Designing a minibinder against ArsD

A methionine lies at the heart of this site, on a helix that mixes hydrophobic side chains with arginine and lysine. The target is the arsenical resistance operon transcriptional repressor ArsD from a Candidatus Bathyarchaeota archaeon. All structures here were modeled, so every effect on binding is a prediction, not a measurement.

Target sequence: MKVELILENPMAGGCGCSVSMSDRMALMKQVREQAQVWEKVKKGNKGHEYTRSVLTDQGPEHAKAALEAGSLLPLVFLDSELVHSGSYPSVGVFVDLLNGREQNT

Starting binder, 81 residues: PELEPWEKEFFSYEAREAARELIRRLRRRARGELSEEELEETERMERMFREIYHDLTGWIEDPEVKRILDEAYRLVEEAAA

Structure prediction before any mutation:
């Protein structure tokens, strides 16, 4: 099964804005935690094809269609079907999404 | 470590900026230039930096950024002594 996670680029907009050090540290911790969640899901649920990327204008058509339909980043697709949007899923939520699709194999 | 290229770029930029600002704050503290509010904020920043430092040094490949991180960490550890 193809598992796709598409994110908003945290560096989008070429931000040269001054942010507080507290905000900068919090963002780094968030990105670290999100990467750790992804790794735990991949290691606990082998046998799938995993892709994690940031949205670009060269992104897949199904991502563009979901955004045009009003879905919000992050987006999760299983075999190009939107199954989750609007938040970064926890390990438990990811596993539930994967288990809901296993009956199709 | 399976960081994507965009994550490596993100951490290199953000970690450099955070460490440079922390160094400036710690030097101002050593000169007695921080307000009471700034002292409390700086202590929070030091704790947050200690939590993430070892992960950052494992992810960041740029030796210049590593040197800045190491300087900041050294100053943080000195203050705790």
């Amino acid at each position: 099964m193809k598992v796709e996670l598409i994110l908003e680029n945290p560096m989008a907009g070429g931000c040269g804005c001054s942010v507080s050090m507290s905000d900068r540290m919090a963002l780094m911790k968030q990105v670290r935690e999100q990467a750790q969640v992804w790794e735990k899901v991949k290691k606990g649920n082998k046998g799938h094809e995993y892709t994690r990327s940031v949205l670009t204008d060269q992104g897949p058509e199904h991502a563009k269609a979901a955004l045009e339909a009003g879905s919000l980043l992050p987006l999760v697709f299983l075999d190009s079907e939107l199954v989750h949007s609007g938040s970064y899923p926890s390990v438990g939520v990811f596993v539930d999404l994967l288990n809901g699709r296993e009956q199709n194999t | 470590p399976e960081l994507e290229p965009w994550e490596k770029e993100f951490f290199s930029y953000e970690a450099r900026e955070a460490a440079r600002e922390l160094i400036r704050r710690l030097r101002r503290r050593a000169r007695g230039e921080l307000s009471e509010e700034e002292l409390e904020e700086t202590e929070r920043m030091e704790r947050m930096f200690r939590e993430i430092y070892h992960d950052l040094t494992g992810w960041i490949e740029d030796p210049e950024v590593k040197r800045i991180l190491d300087e900041a960490y050294r100053l943080v550890e000195e203050a705790a002594a």

The binder met the site with its first two helices. Each trial made replacements in the best design so far and was compared with it.

Trial 1. With E7->K and F10->L, the design was predicted to bind far more weakly. In the binder's first helix, E7 had formed a salt bridge with target R52, and F10 had nestled among target P10, M11, L27, M28 and V31. No reliable pose emerged, so charge repulsion and a poorly filled pocket are only suspects.

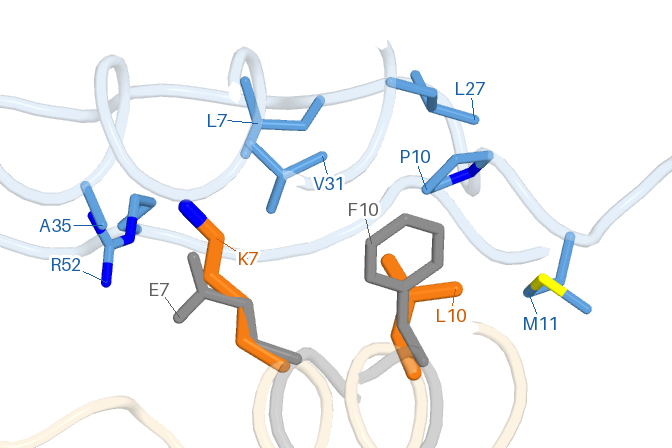
F10->L and E7->K near target P10, M11, V31 and R52, with old side chains gray, new ones orange and target residues blue. These views use one predicted model apiece and draw its polar contacts as dashes; the description keeps to bonds found in a majority of the models.

Trial 2. E51->F left predicted binding about the same and was not kept. This second-helix position traded a salt bridge with target K29 for a glancing contact, suggesting that the bridge mattered little in the starting design.

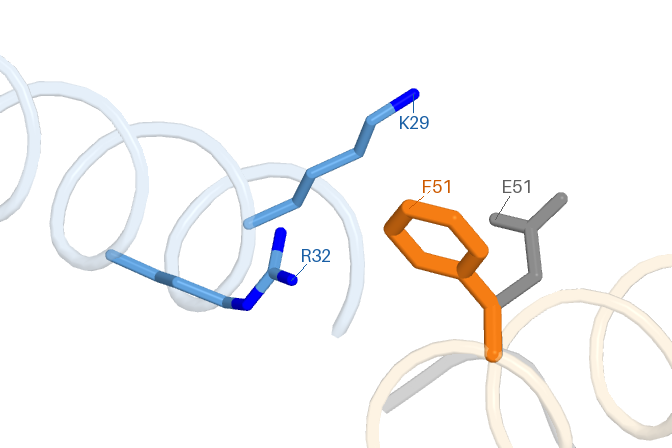
E51->F beside target K29 and R32.

Trial 3. E4->Q, E7->D and F10->V together gave much weaker predicted binding. The binder could not be placed with confidence. Valine may be too small for the hydrophobic pocket that F10 filled, though both acids near target R52 changed too.

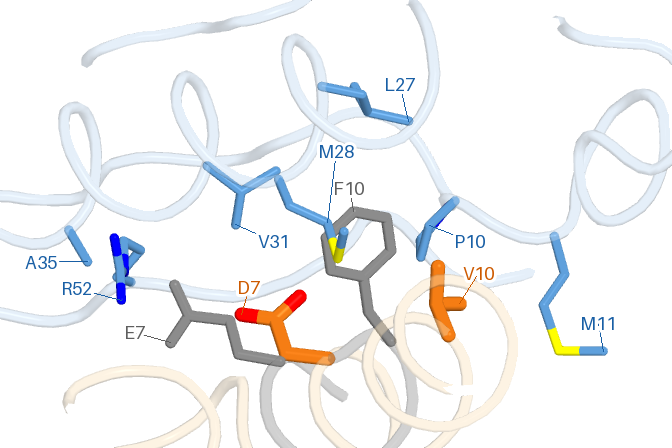
F10->V and E7->D near target P10, M28, V31 and R52.

Trial 4. The pair E4->G and E14->R was predicted to bind more weakly. Binder E4, in a loop, had only grazed target R52, whereas first-helix E14 had paired with target R24 and leaned on M28. Arginine facing arginine could repel, but the new pose was too uncertain to tell.

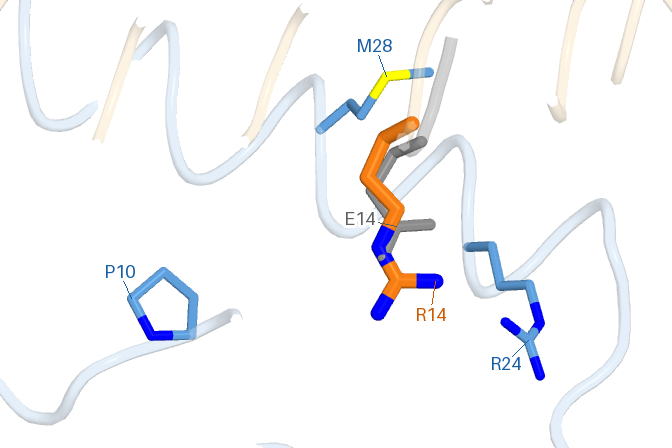
E14->R near target R24 and M28.

Trial 5. M48->L was predicted to bind more tightly and became the best design so far. In the second helix, methionine had rested against target M25, and leucine reached A26 as well. Binder E41 gained hydrogen bonds to the backbone of target M21 and S22, while some contacts with R24 and R32 lapsed. The branched side chain probably seated this helix better.

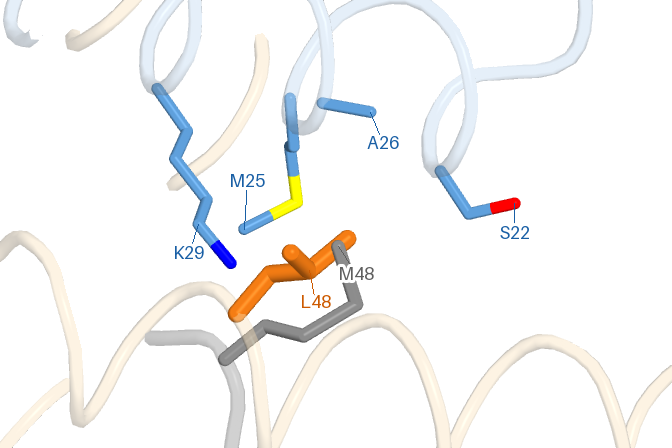
M48->L beside target M25 and A26.

Trial 6. Predicted binding weakened with E9->D, F11->Y and R44->E. Binder D9 nearly lost target M11, and Y11 gave up hydrophobic contact with target V31 while hydrogen-bonding to the backbone of R32. Second-helix R44 had held target S22 and acidic D23, and glutamate held neither. Any of these losses could have contributed.

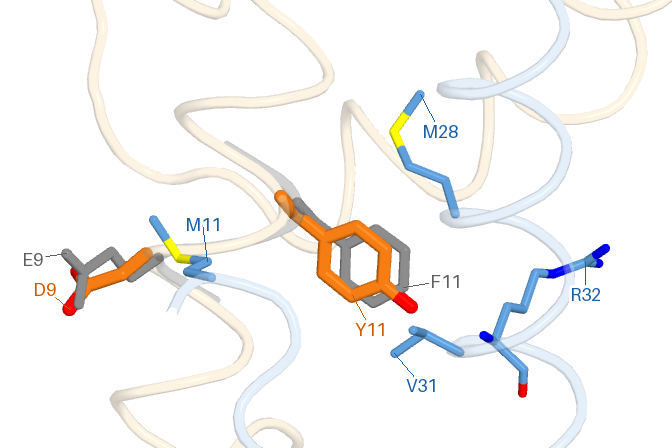
F11->Y and E9->D near target M11, M28, V31 and R32.

Trial 7. E17->R made no real difference to predicted binding and was set aside. The first-helix glutamate had only brushed target M21 and R24. Arginine lay against M21 but brought positive charge near R24, and the two effects may have canceled.

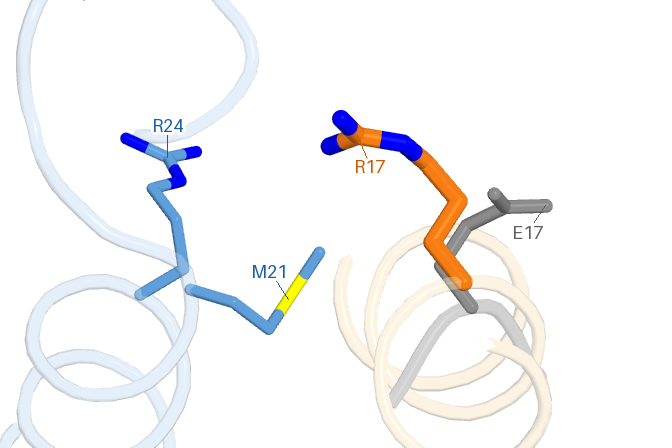
E17->R beside target M21 and R24.

Trial 8. A design carrying F10->Q and E51->M was predicted to bind more weakly. Binder Q10 kept target P10 and M11 but lost L27, M28 and V31, as might be expected of a polar side chain in an oily pocket. Binder M51 also let go of target K29 and R32, so the cost may have been shared.

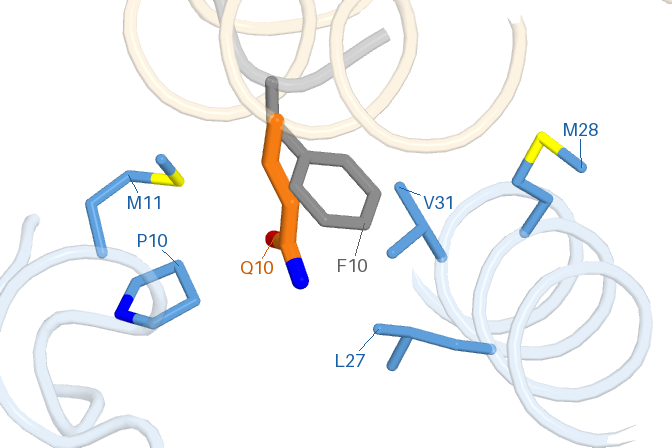
F10->Q among target P10, M11, L27, M28 and V31.

Trial 9. P1->S with I52->L was predicted to bind more tightly, and both were carried forward. The binder's first residue lost its contact with target E39. In the second helix, leucine kept isoleucine's contacts with target M28 and K29 and added R32. That longer reach may have helped, but neither replacement was tested alone.

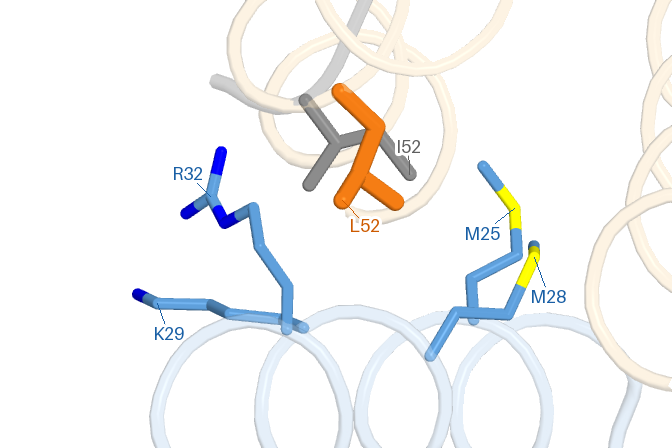
I52->L beside target M28, K29 and R32.

Trial 10. Combining A15->R, E51->I and L52->G made predicted binding far weaker. Binder A15 had just skimmed target M28, and arginine there sat close to the like charge of target R32. Binder positions 51 and 52 both disengaged, removing the salt bridges to target K29 and R32. Repulsion and lost contacts plausibly added up.

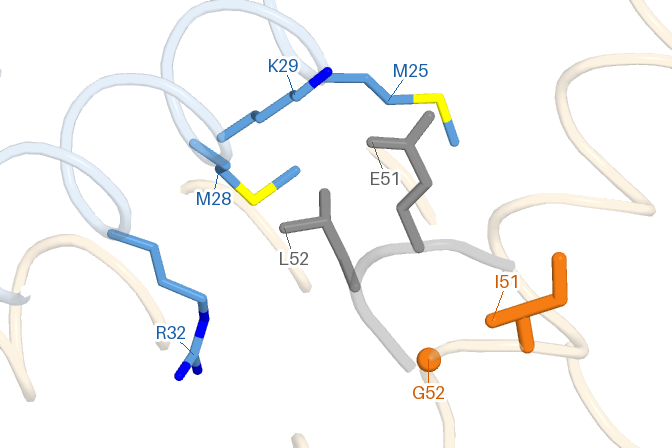
L52->G and E51->I near target M28, K29 and R32.

Trial 11. With E7->D and L48->F, the design was predicted to bind more weakly. Binder D7 preserved the salt bridge to target R52, and F48 added target K29 to M25 and A26. However, binder R44 lost target S22 and D23, perhaps because the bulky ring displaced its helix.

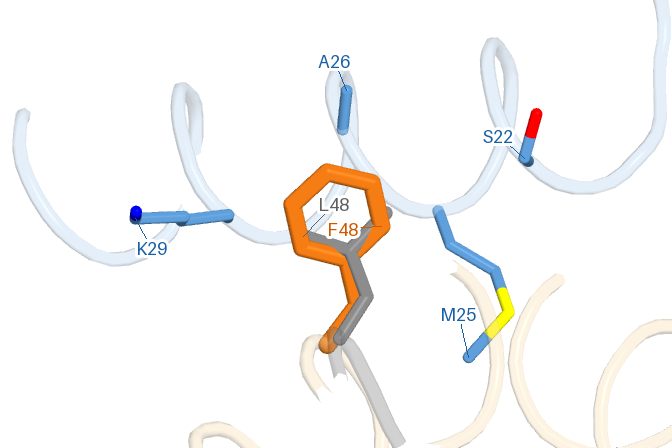
L48->F beside target M25, A26 and K29.

Trial 12. E2->P and L52->G left predicted binding essentially unchanged, and neither was kept. Proline, in the binder's opening loop, settled against target E39, while glycine surrendered target M28, K29 and R32. New first-helix contacts with target M21 and R24 may have compensated. Glycine alone therefore seems an unlikely explanation for trial 10.

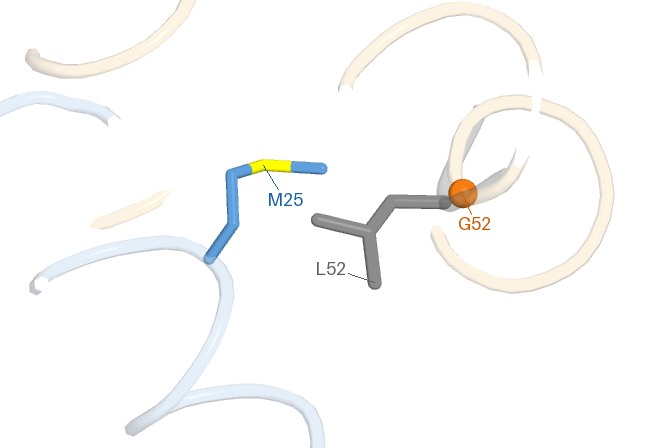
L52->G near target M25, with the old binder laid onto the new pose.

Trial 13. Weaker binding was predicted for E9->K with D55->E. Binder K9 no longer reached target M11. In the second helix, the longer E55 still paired with target R32, but binder E51 lost its backbone hydrogen bond to that arginine. These small losses do not single out a cause.

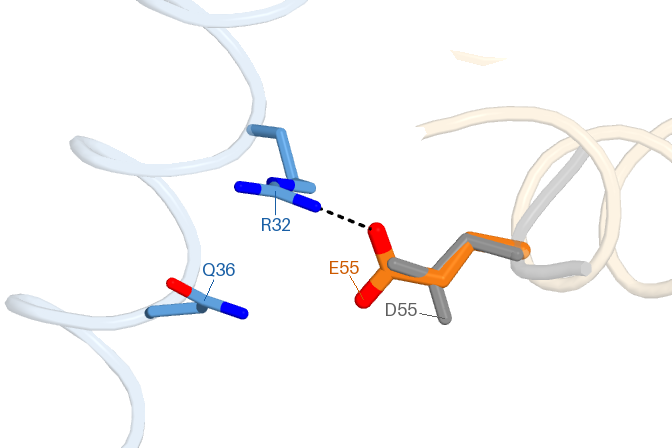
D55->E beside target R32 and Q36.

Trial 14. E4->R and E14->Y were predicted to bind far more weakly as a pair. Binder Y14 still lay against target M28 but could not replace the salt bridge to R24, and binder position 4 remained marginal beside target R52. As in trial 4, both acids had gone, suggesting that negative charge suits at least one of these positions.

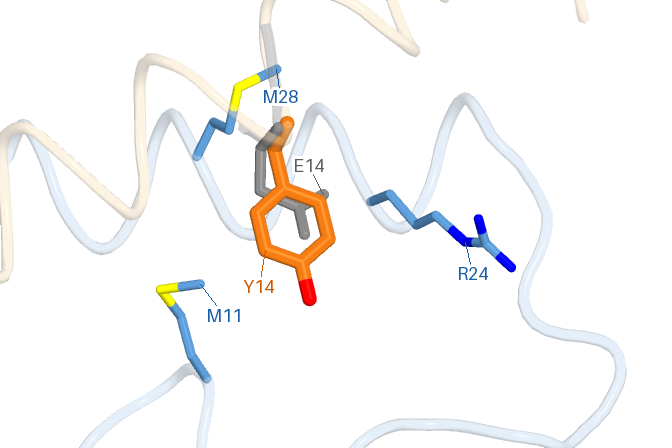
E14->Y near target M11, R24 and M28.

Trial 15. The set E21->R, L48->M and D55->I sharply weakened predicted binding. First-helix R21 hydrogen-bonded to the backbone of target V19 but approached positive R24, and binder I55 touched target R32 without a salt bridge. Binder M48 kept leucine's partners, yet E41 lost hydrogen bonds to target M21 and S22. Poorer charge matching probably contributed.

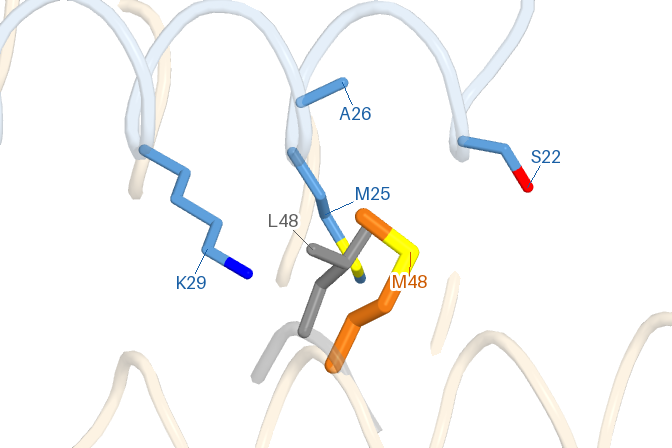
L48->M beside target S22, M25 and A26.

Trial 16. With F11->D, E41->Q and L48->M, the design was predicted to bind much more weakly. Binder D11 gained a salt bridge to target R32 but lost V31, and M48 shifted from target A26 toward S22. Binder Q41 made none of glutamate's hydrogen bonds to target S20, M21 and S22, perhaps because a charged carboxylate better suits the start of a helix.

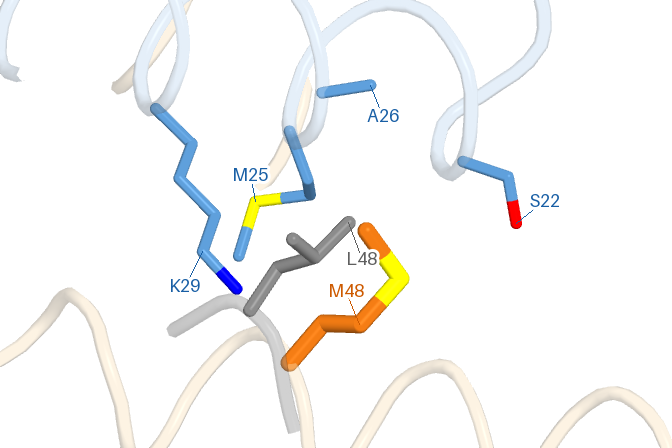
L48->M near target S22, M25, A26 and K29.

Trial 17. Far weaker binding was predicted for E4->R, R44->L and E51->Q. Binder R4 only grazed target R52. Binder L44 still touched target S22 but lost the hydrogen bond to it and the salt bridge to D23. Binder Q51 hydrogen-bonded to target K29 and R32 where glutamate had formed salt bridges. The lost charge pairs likely mattered together.

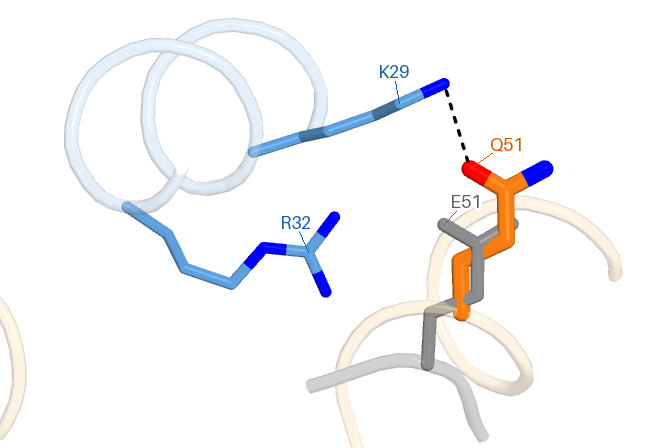
E51->Q beside target K29 and R32.

Trial 18. With E7->A, L39->A and R50->L, the design was predicted to bind far more tightly, and all were kept. Binder A7 gave up the salt bridge to target R52, but binder E4 took it over and W6 moved against that arginine. The smaller side chain may have made room for them. Second-helix positions 39 and 50 had no lasting target contact before or after, although they could have acted indirectly.

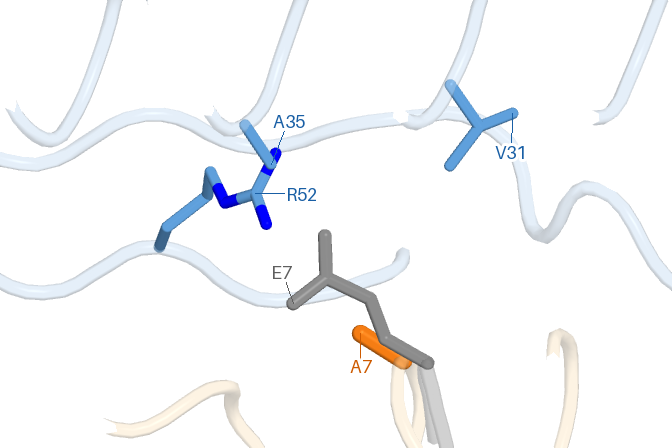
E7->A near target V31, A35 and R52.

That design was the best overall, predicted to bind far more tightly than the start and with a confidently modeled interface. It carried P1->S, E7->A, L39->A, M48->L, R50->L and I52->L.

Final sequence: SELEPWAKEFFSYEAREAARELIRRLRRRARGELSEEEAEETERMERLFLELYHDLTGWIEDPEVKRILDEAYRLVEEAAA

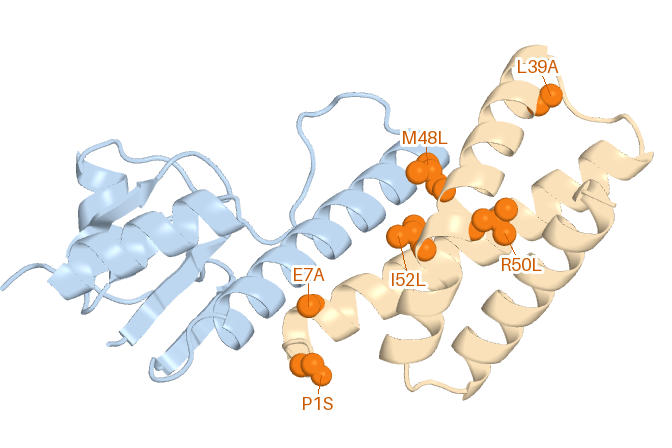
The whole final complex, with the target pale blue, the binder pale orange and side chains that differ from the start as orange spheres.

The predictions favor a hydrophobic center ringed by matched charges. On the binder, aromatic W6 covered target L7, P10 and R52 through V54, while F10 and F11 gathered around target M28 and V31. Binder M45, L48 and F49 surrounded target M25. Leucine at binder position 48 was the only gain traced to a single replacement, and leucine at 52 fitted well but appeared dispensable in one setting.

Around that center, the models favor binder acids at 4 for target R52, at 14 for R24, at 55 for R32 and, less firmly, at 51 for K29. They also favor binder E41 and R44 against target S20 through D23, and a small residue at binder position 7.

The predictions argue against smaller or polar side chains at binder positions 10 and 11, extra bulk at 48, and the loss of those charge pairs. Added positive charge near the target's arginines never improved predicted binding. Most of these preferences remain inferences, because the replacements usually came in groups.